# Mutational analysis of a minibinder against a bacterial DUF5615 protein

The starting design is a 93-residue minibinder modelled against a bacterial DUF5615 domain-containing protein. Its first helix rests on the target's C-terminal region, while a short strand pairs with the target's last strand.

Target sequence: MKFKIDENLPIEFADILKNNGYEASTIYSEALKGAKDTIVISVCQREERALITLDLDFADIQTYPPQDHKGIIVLRVSKQDKPYLILFLEKILPALSQYPLEGHLWIAEEGKIRIR

Starting design: GMTLKELVEKIFEEYDKIKEELGKKYGIDPKNVVLEVPIGINGPQDLVSGMKNLAELYLKNKPEALKWLYKKAEEAFEKKAKEYREDQERARQ

The predicted pose of the binder on its target:
């Protein structure tokens, strides 16, 4: 399974996923901030990658139908500092092997994942 | 046997069939009704606890599991129908 790590997430997310047997890359660009969402999803589709993001706009199933993507994980967490986000990623990693992500939307919160 | 991942995919396939039926019943596009499967992540047992119960029911008594899925889908359609009525009332004010 291949991942794209959205701009506002720690770059360590890619390393953590790679250390757990996945492919991962990150998106770097401040010049694309105004067009970011449509470009981000287009890149993920072209590269056949699941997206991990903090942006709740990607949770809109009408705009981003889950069946059209390789998976979207939206992190809806109480804190967004790097240490907290890294620990949160490590907590949800076991679910990647046990539950379907491709063609689905995951809303990952403290204590639960809601799979759509 | 079937993995948990494969079983959850089967459950979503059943939801899709039910959504098509209920979409016709309620006059609501099924794409506008969100159905979800919650899983816990506080520890290893939480990763499977909610879905394990539904998975076990689906394997042991598929008709009862489908009845439960239908009930949950119907609740989601009722909620969406209520939202549409409330939106129409606000637009007329």
């Amino acid at each position: 399974m291949k991942f794209k790590i959205d701009e506002n997430l720690p770059i360590e997310f890619a390393d953590i996923l790679k250390n757990n047997g996945y492919e991962a890359s990150t998106i770097y660009s401040e010049a694309l901030k105004g067009a970011k969402d449509t470009i981000v999803i287009s890149v993920c589709q072209r590269e056949e990658r699941a997206l991990i993001t903090l942006d709740l706009d990607f949770a809109d199933i009408q705009t981003y139908p889950p069946q059209d993507h390789k998976g979207i994980i939206v992190l809806r967490v109480s804190k967004q500092d790097k240490p907290y986000l890294i620990l949160f990623l490590e907590k949800i990693l076991p679910a990647l092997s046990q539950y379907p992500l491709e063609g689905h939307l995951w809303i990952a919160e403290e204590g639960k994942i809601r799979i759509r | 046997g079937m993995t948990l991942k494969e079983l959850v995919e089967k459950i979503f396939e059943e939801y899709d069939k039910i959504k098509e039926e209920l979409g016709k019943k309620y006059g609501i596009d099924p794409k506008n009704v969100v159905l979800e499967v919650p899983i816990g992540i506080n520890g290893p047992q939480d990763l499977v606890s909610g879905m394990k119960n539904l998975a076990e029911l689906y394997l042991k008594n598929k008709p009862e599991a489908l009845k439960w899925l239908y009930k949950k889908a119907e609740e989601a359609f009722e909620k969406k129908a209520k939202e549409y009525r409330e939106d129409q009332e606000r637009a007329r004010q």

On the binder's first helix, L4, K5, V8, E9 and F12 cover target Q98, Y99, P100, H104, I115 and R116. Binder V37, I39 and I41 form backbone hydrogen bonds with target I115, I113 and G111, respectively, and binder E36 forms a salt bridge with target R116.

Each design is made from, and compared with, the best so far, termed the incumbent. All structures and binding effects are computed estimates that await experimental confirmation.

## 1. K5F

K5F is predicted to give a far worse binder. The original lysine lies against target Q98, Y99 and P100 and shares a backbone hydrogen bond with Q98. The mutant cannot be placed reliably, suggesting that a rigid ring fits poorly where a flexible, charged chain follows the surface.

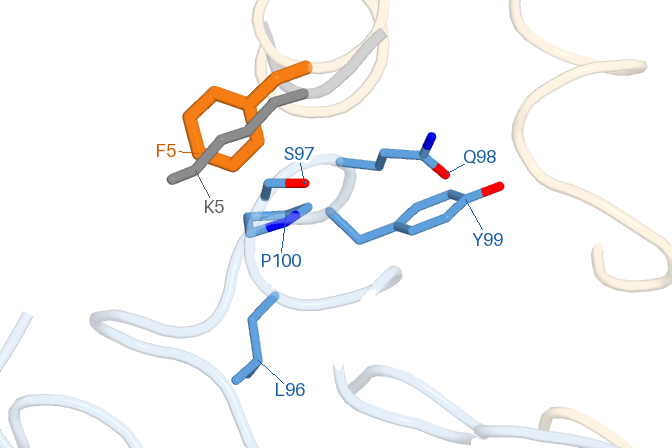
K5F overlaid on the incumbent's pose near target Q98, Y99 and P100, with the old side chain gray, the new one orange and target residues blue. Only one of the repeated predictions is pictured each time, with dashes for its possible hydrogen bonds; the text follows the consensus of the predictions, so the two can differ.

## 2. E36Q

The binder is modified through E36Q, and its predicted affinity falls sharply. The loop glutamate touches target R114 and pairs with R116, whereas the mutant has no dependable binding mode. Glutamine is similar in size but neutral, so the charge probably matters.

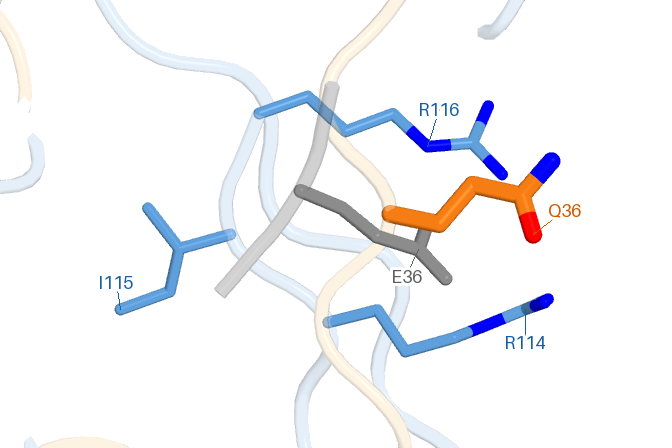
E36Q overlaid on the incumbent's pose near target R114, I115 and R116.

## 3. L4V

If L4V is tested, it is expected to finish far behind the incumbent. Leucine rests against target Y99, but with valine the complex becomes uncertain. The shorter, β-branched side chain may fail to reach the ring, and it also suits a helix less well.

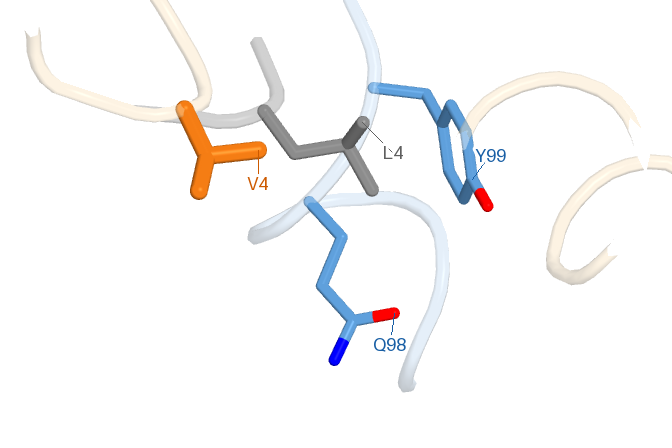
L4V overlaid on the incumbent's pose near target Q98 and Y99.

## 4. V34L+E36R

The prediction for V34L+E36R is much weaker binding. In the incumbent, V34 contacts target I61 and R116, close to the E36 salt bridge; the mutant finds no convincing placement. Repulsion between the new arginine and target R114 and R116 is plausible, although the bulkier leucine may contribute.

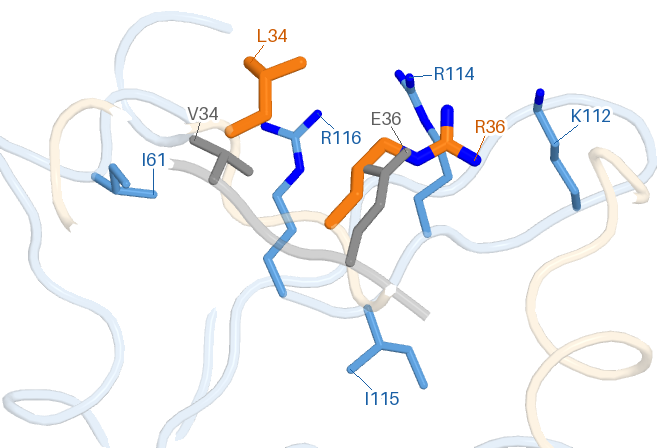
V34L+E36R overlaid on the incumbent's pose near target I61, R114 and R116.

## 5. E36L+I39L

With E36L+I39L, computed affinity drops steeply, and no reliable complex emerges. One mutation removes the charge facing target R116; the other reshapes a strand side chain that meets target Y99 and I113. Either could be responsible.

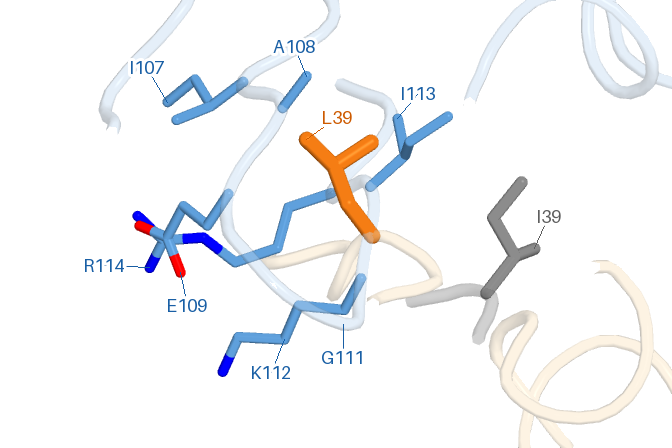
I39L overlaid on the incumbent's pose near target K112, I113 and R114.

## 6. E36W+I41S

If tested, E36W+I41S is expected to trail the incumbent badly. Tryptophan cannot keep the salt bridge, and serine lacks the hydrophobic bulk that I41 sets against target F88, K91 and I113. The mutant's position is unresolved, and the two effects cannot be separated.

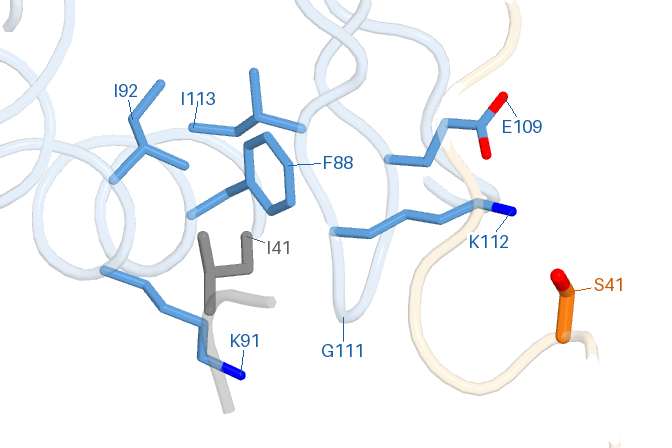
I41S overlaid on the incumbent's pose near target F88, K91, G111 and I113.

## 7. N32D+P38S

N32D+P38S is predicted to give a better binder and becomes the incumbent. Loop residue 32 gives up its hydrogen bond to target Q62 and only grazes I61 and Q62. Strand residue 38 still brushes target I113 and R114, and now K112, while binder S49 gains a hydrogen bond to target Y99. Removing proline may relax the strand, and aspartate may complement the nearby basic surface, but neither mutation is tested alone.

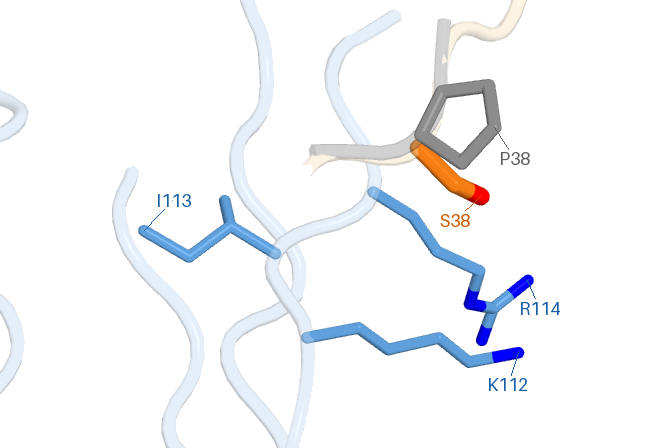
P38S near target K112, I113 and R114.

## 8. E36L

When the binder is modified through E36L alone, its modelled affinity falls sharply. In the new incumbent, E36 forms salt bridges with both target R114 and R116. Leucine can form neither, and the complex is no longer well defined. Together with E36Q, this points to a need for negative charge here.

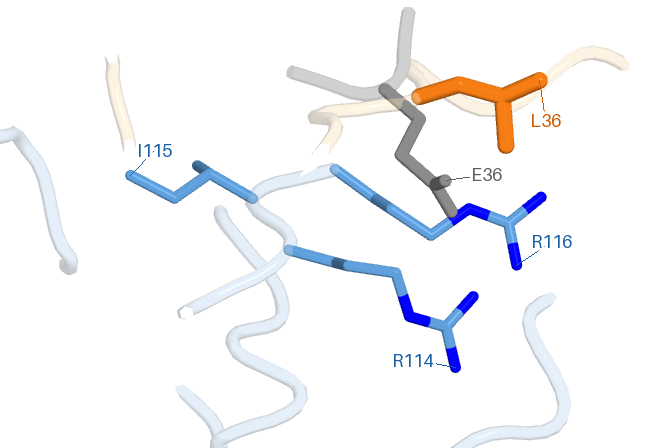
E36L overlaid on the incumbent's pose near target R114, I115 and R116.

## 9. I39P

In a test, I39P is expected to land far behind the incumbent. Isoleucine contacts target Y99 and I113 and pairs with the I113 backbone. Proline lacks an amide hydrogen and probably disrupts this pairing, consistent with the absence of a credible bound model.

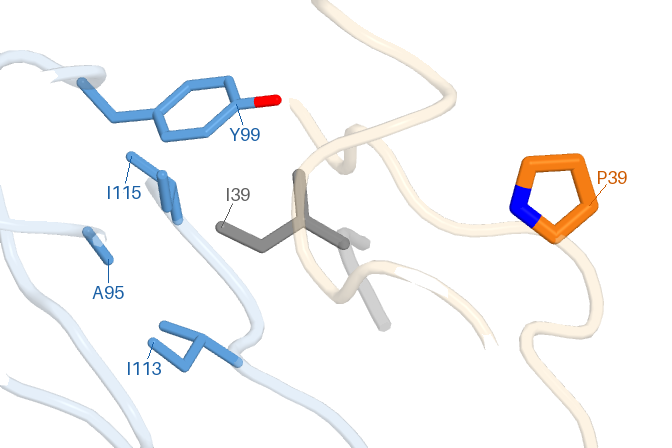
I39P overlaid on the incumbent's pose near target Y99, I113 and I115.

## 10. F12Y+I39V

F12Y+I39V is predicted to be roughly neutral and is not retained. Tyrosine keeps the contacts with target H104, I115 and R116, loses P100 and adds a hydrogen bond to the I115 backbone. Valine preserves the strand pairing and the contact with target Y99 but loses packing against I113. Elsewhere, binder M51 reaches target I115, while binder V8, L47 and S49 lose interactions with Y99. These gains and losses may cancel.

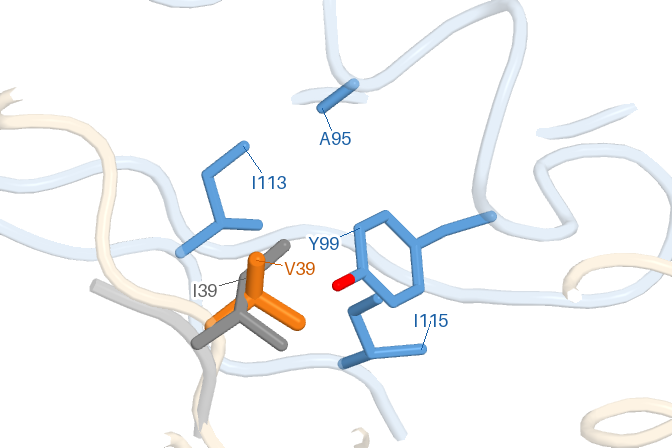
I39V near target A95, Y99, I113 and I115.

## 11. G40D

With G40D, predicted affinity rises, and the mutation joins N32D+P38S in the incumbent. The strand glycine skims target G111 and K112, and the aspartate only G111. Binder K5 gains contact with target S97, while I41 loses target F88 and S49 loses its bond to target Y99. These contacts do not clearly explain the gain; a less flexible strand or longer-range attraction to the basic surface may contribute.

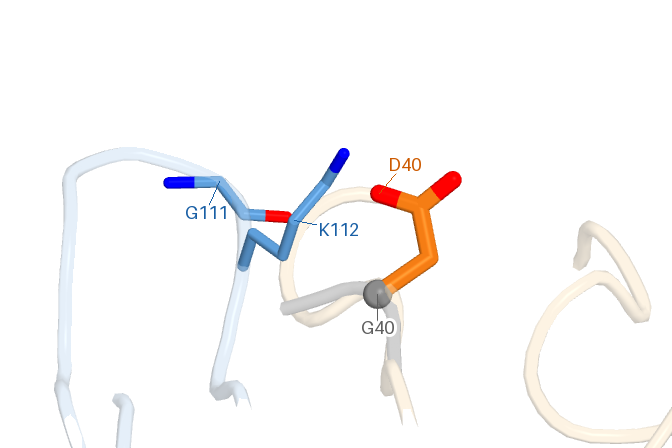
G40D near target G111 and K112.

## 12. L4T+N42D

If L4T+N42D is tested, it is expected to fall well short of the incumbent, a large loss. Threonine scarcely reaches target Y99, and binder K5 and I39 lose packing against target S97 and I113, respectively. Loop residue 42 keeps its contact with target G111, adding a hydrogen bond to that backbone and a salt bridge with target K91. The resemblance to L4V suggests, without proving, that losing leucine outweighs these additions.

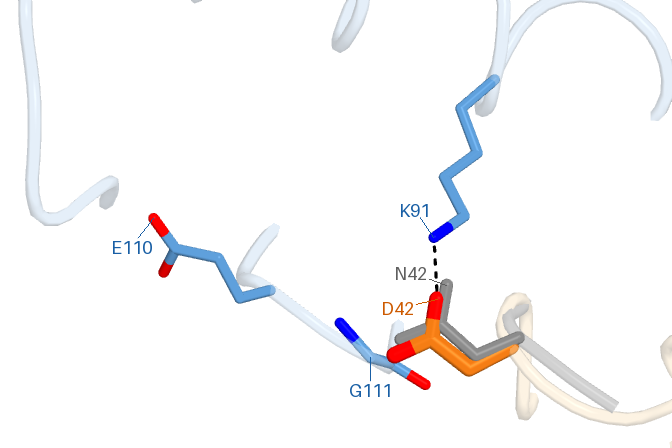
N42D near target K91, E110 and G111.

## 13. G23S+Y70E

G23S+Y70E is predicted to give a worse binder. These positions, in the first and third helices, make no lasting contact with the target before or after mutation. Binder K5 loses target S97, but the cause is unclear and may lie in the binder's own fold.

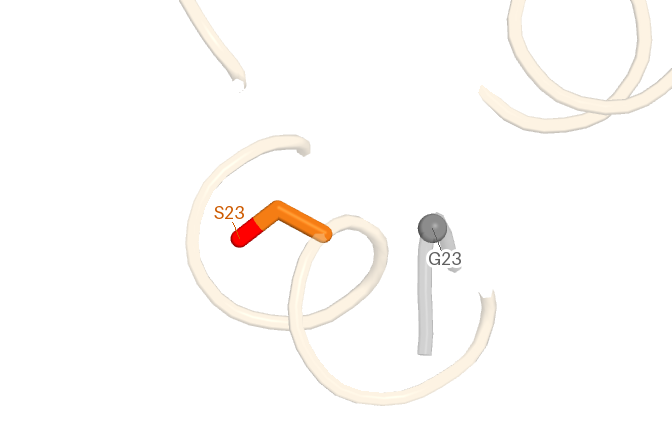
G23S, with no target residue close enough to draw.

## 14. Y58I

Modifying the binder through Y58I lowers its computed affinity. Neither residue at this second-helix position engages the target, so the effect is presumably indirect. Binder L4 and E9 gain packing against target Q98 and H104, respectively, but K5 loses its interactions with target L96 and S97, and I39 its packing against target I113.

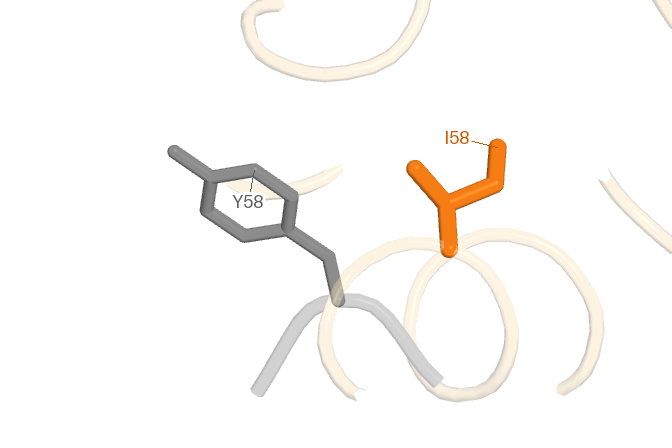
Y58I, with no target residue close enough to draw.

## 15. N42D+Y58I

If tested, N42D+Y58I is expected to come out behind the incumbent. Residue 58 remains off the interface, and D42 loosens its contact with target G111 without bridging to K91. Binder E9 gains packing against target H104, while K5 loses interactions with target L96, S97 and Q98. N42D thus fails to rescue Y58I, and its earlier salt bridge appears to depend on context.

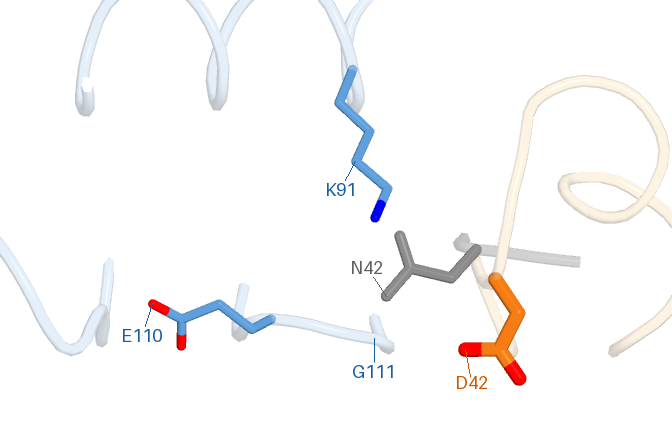
N42D near target K91, E110 and G111.

## 16. L47P

The prediction for L47P is much weaker binding. Neither the incumbent's leucine nor the proline holds a steady target contact, and a new contact between binder M51 and target Y99 does not explain the loss. Proline may distort the binder's second helix.

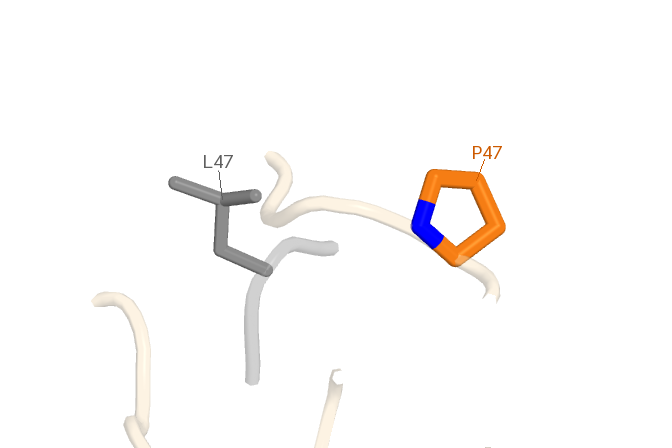
L47P, with the old binder overlaid on the new pose and no target residue close enough to draw.

## Final design and target preferences

The best design is design 11, carrying N32D+P38S+G40D. It is predicted to bind far better than the starting design, with a confidently modelled interface.

Final sequence: GMTLKELVEKIFEEYDKIKEELGKKYGIDPKDVVLEVSIDINGPQDLVSGMKNLAELYLKNKPEALKWLYKKAEEAFEKKAKEYREDQERARQ

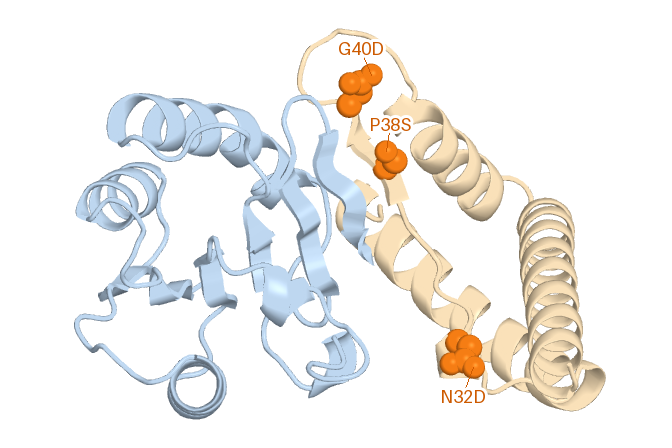
The final complex, with the target pale blue, the binder pale orange and the N32D, P38S and G40D side chains as orange spheres.

The predictions favor a binder that pairs its backbone with target I115, I113 and G111 through V37, I39 and I41, with hydrophobic side chains at 39 and 41. They favor an acidic residue at 36, facing target R114 and R116. On the first helix, they favor leucine at 4 against target Y99, lysine at 5 along target L96 to P100, and an aromatic ring at 12 beside target H104 and I115, supported by binder V8 and E9.

The predicted gains come from small polar or acidic residues at the lightly contacting positions 32, 38 and 40, although extra polar bonds do not guarantee improvement. Changes to avoid are neutralizing residue 36, shortening residue 4, placing phenylalanine at 5 and introducing proline at 39 or 47. Even residues away from the interface, such as binder Y58, warrant caution.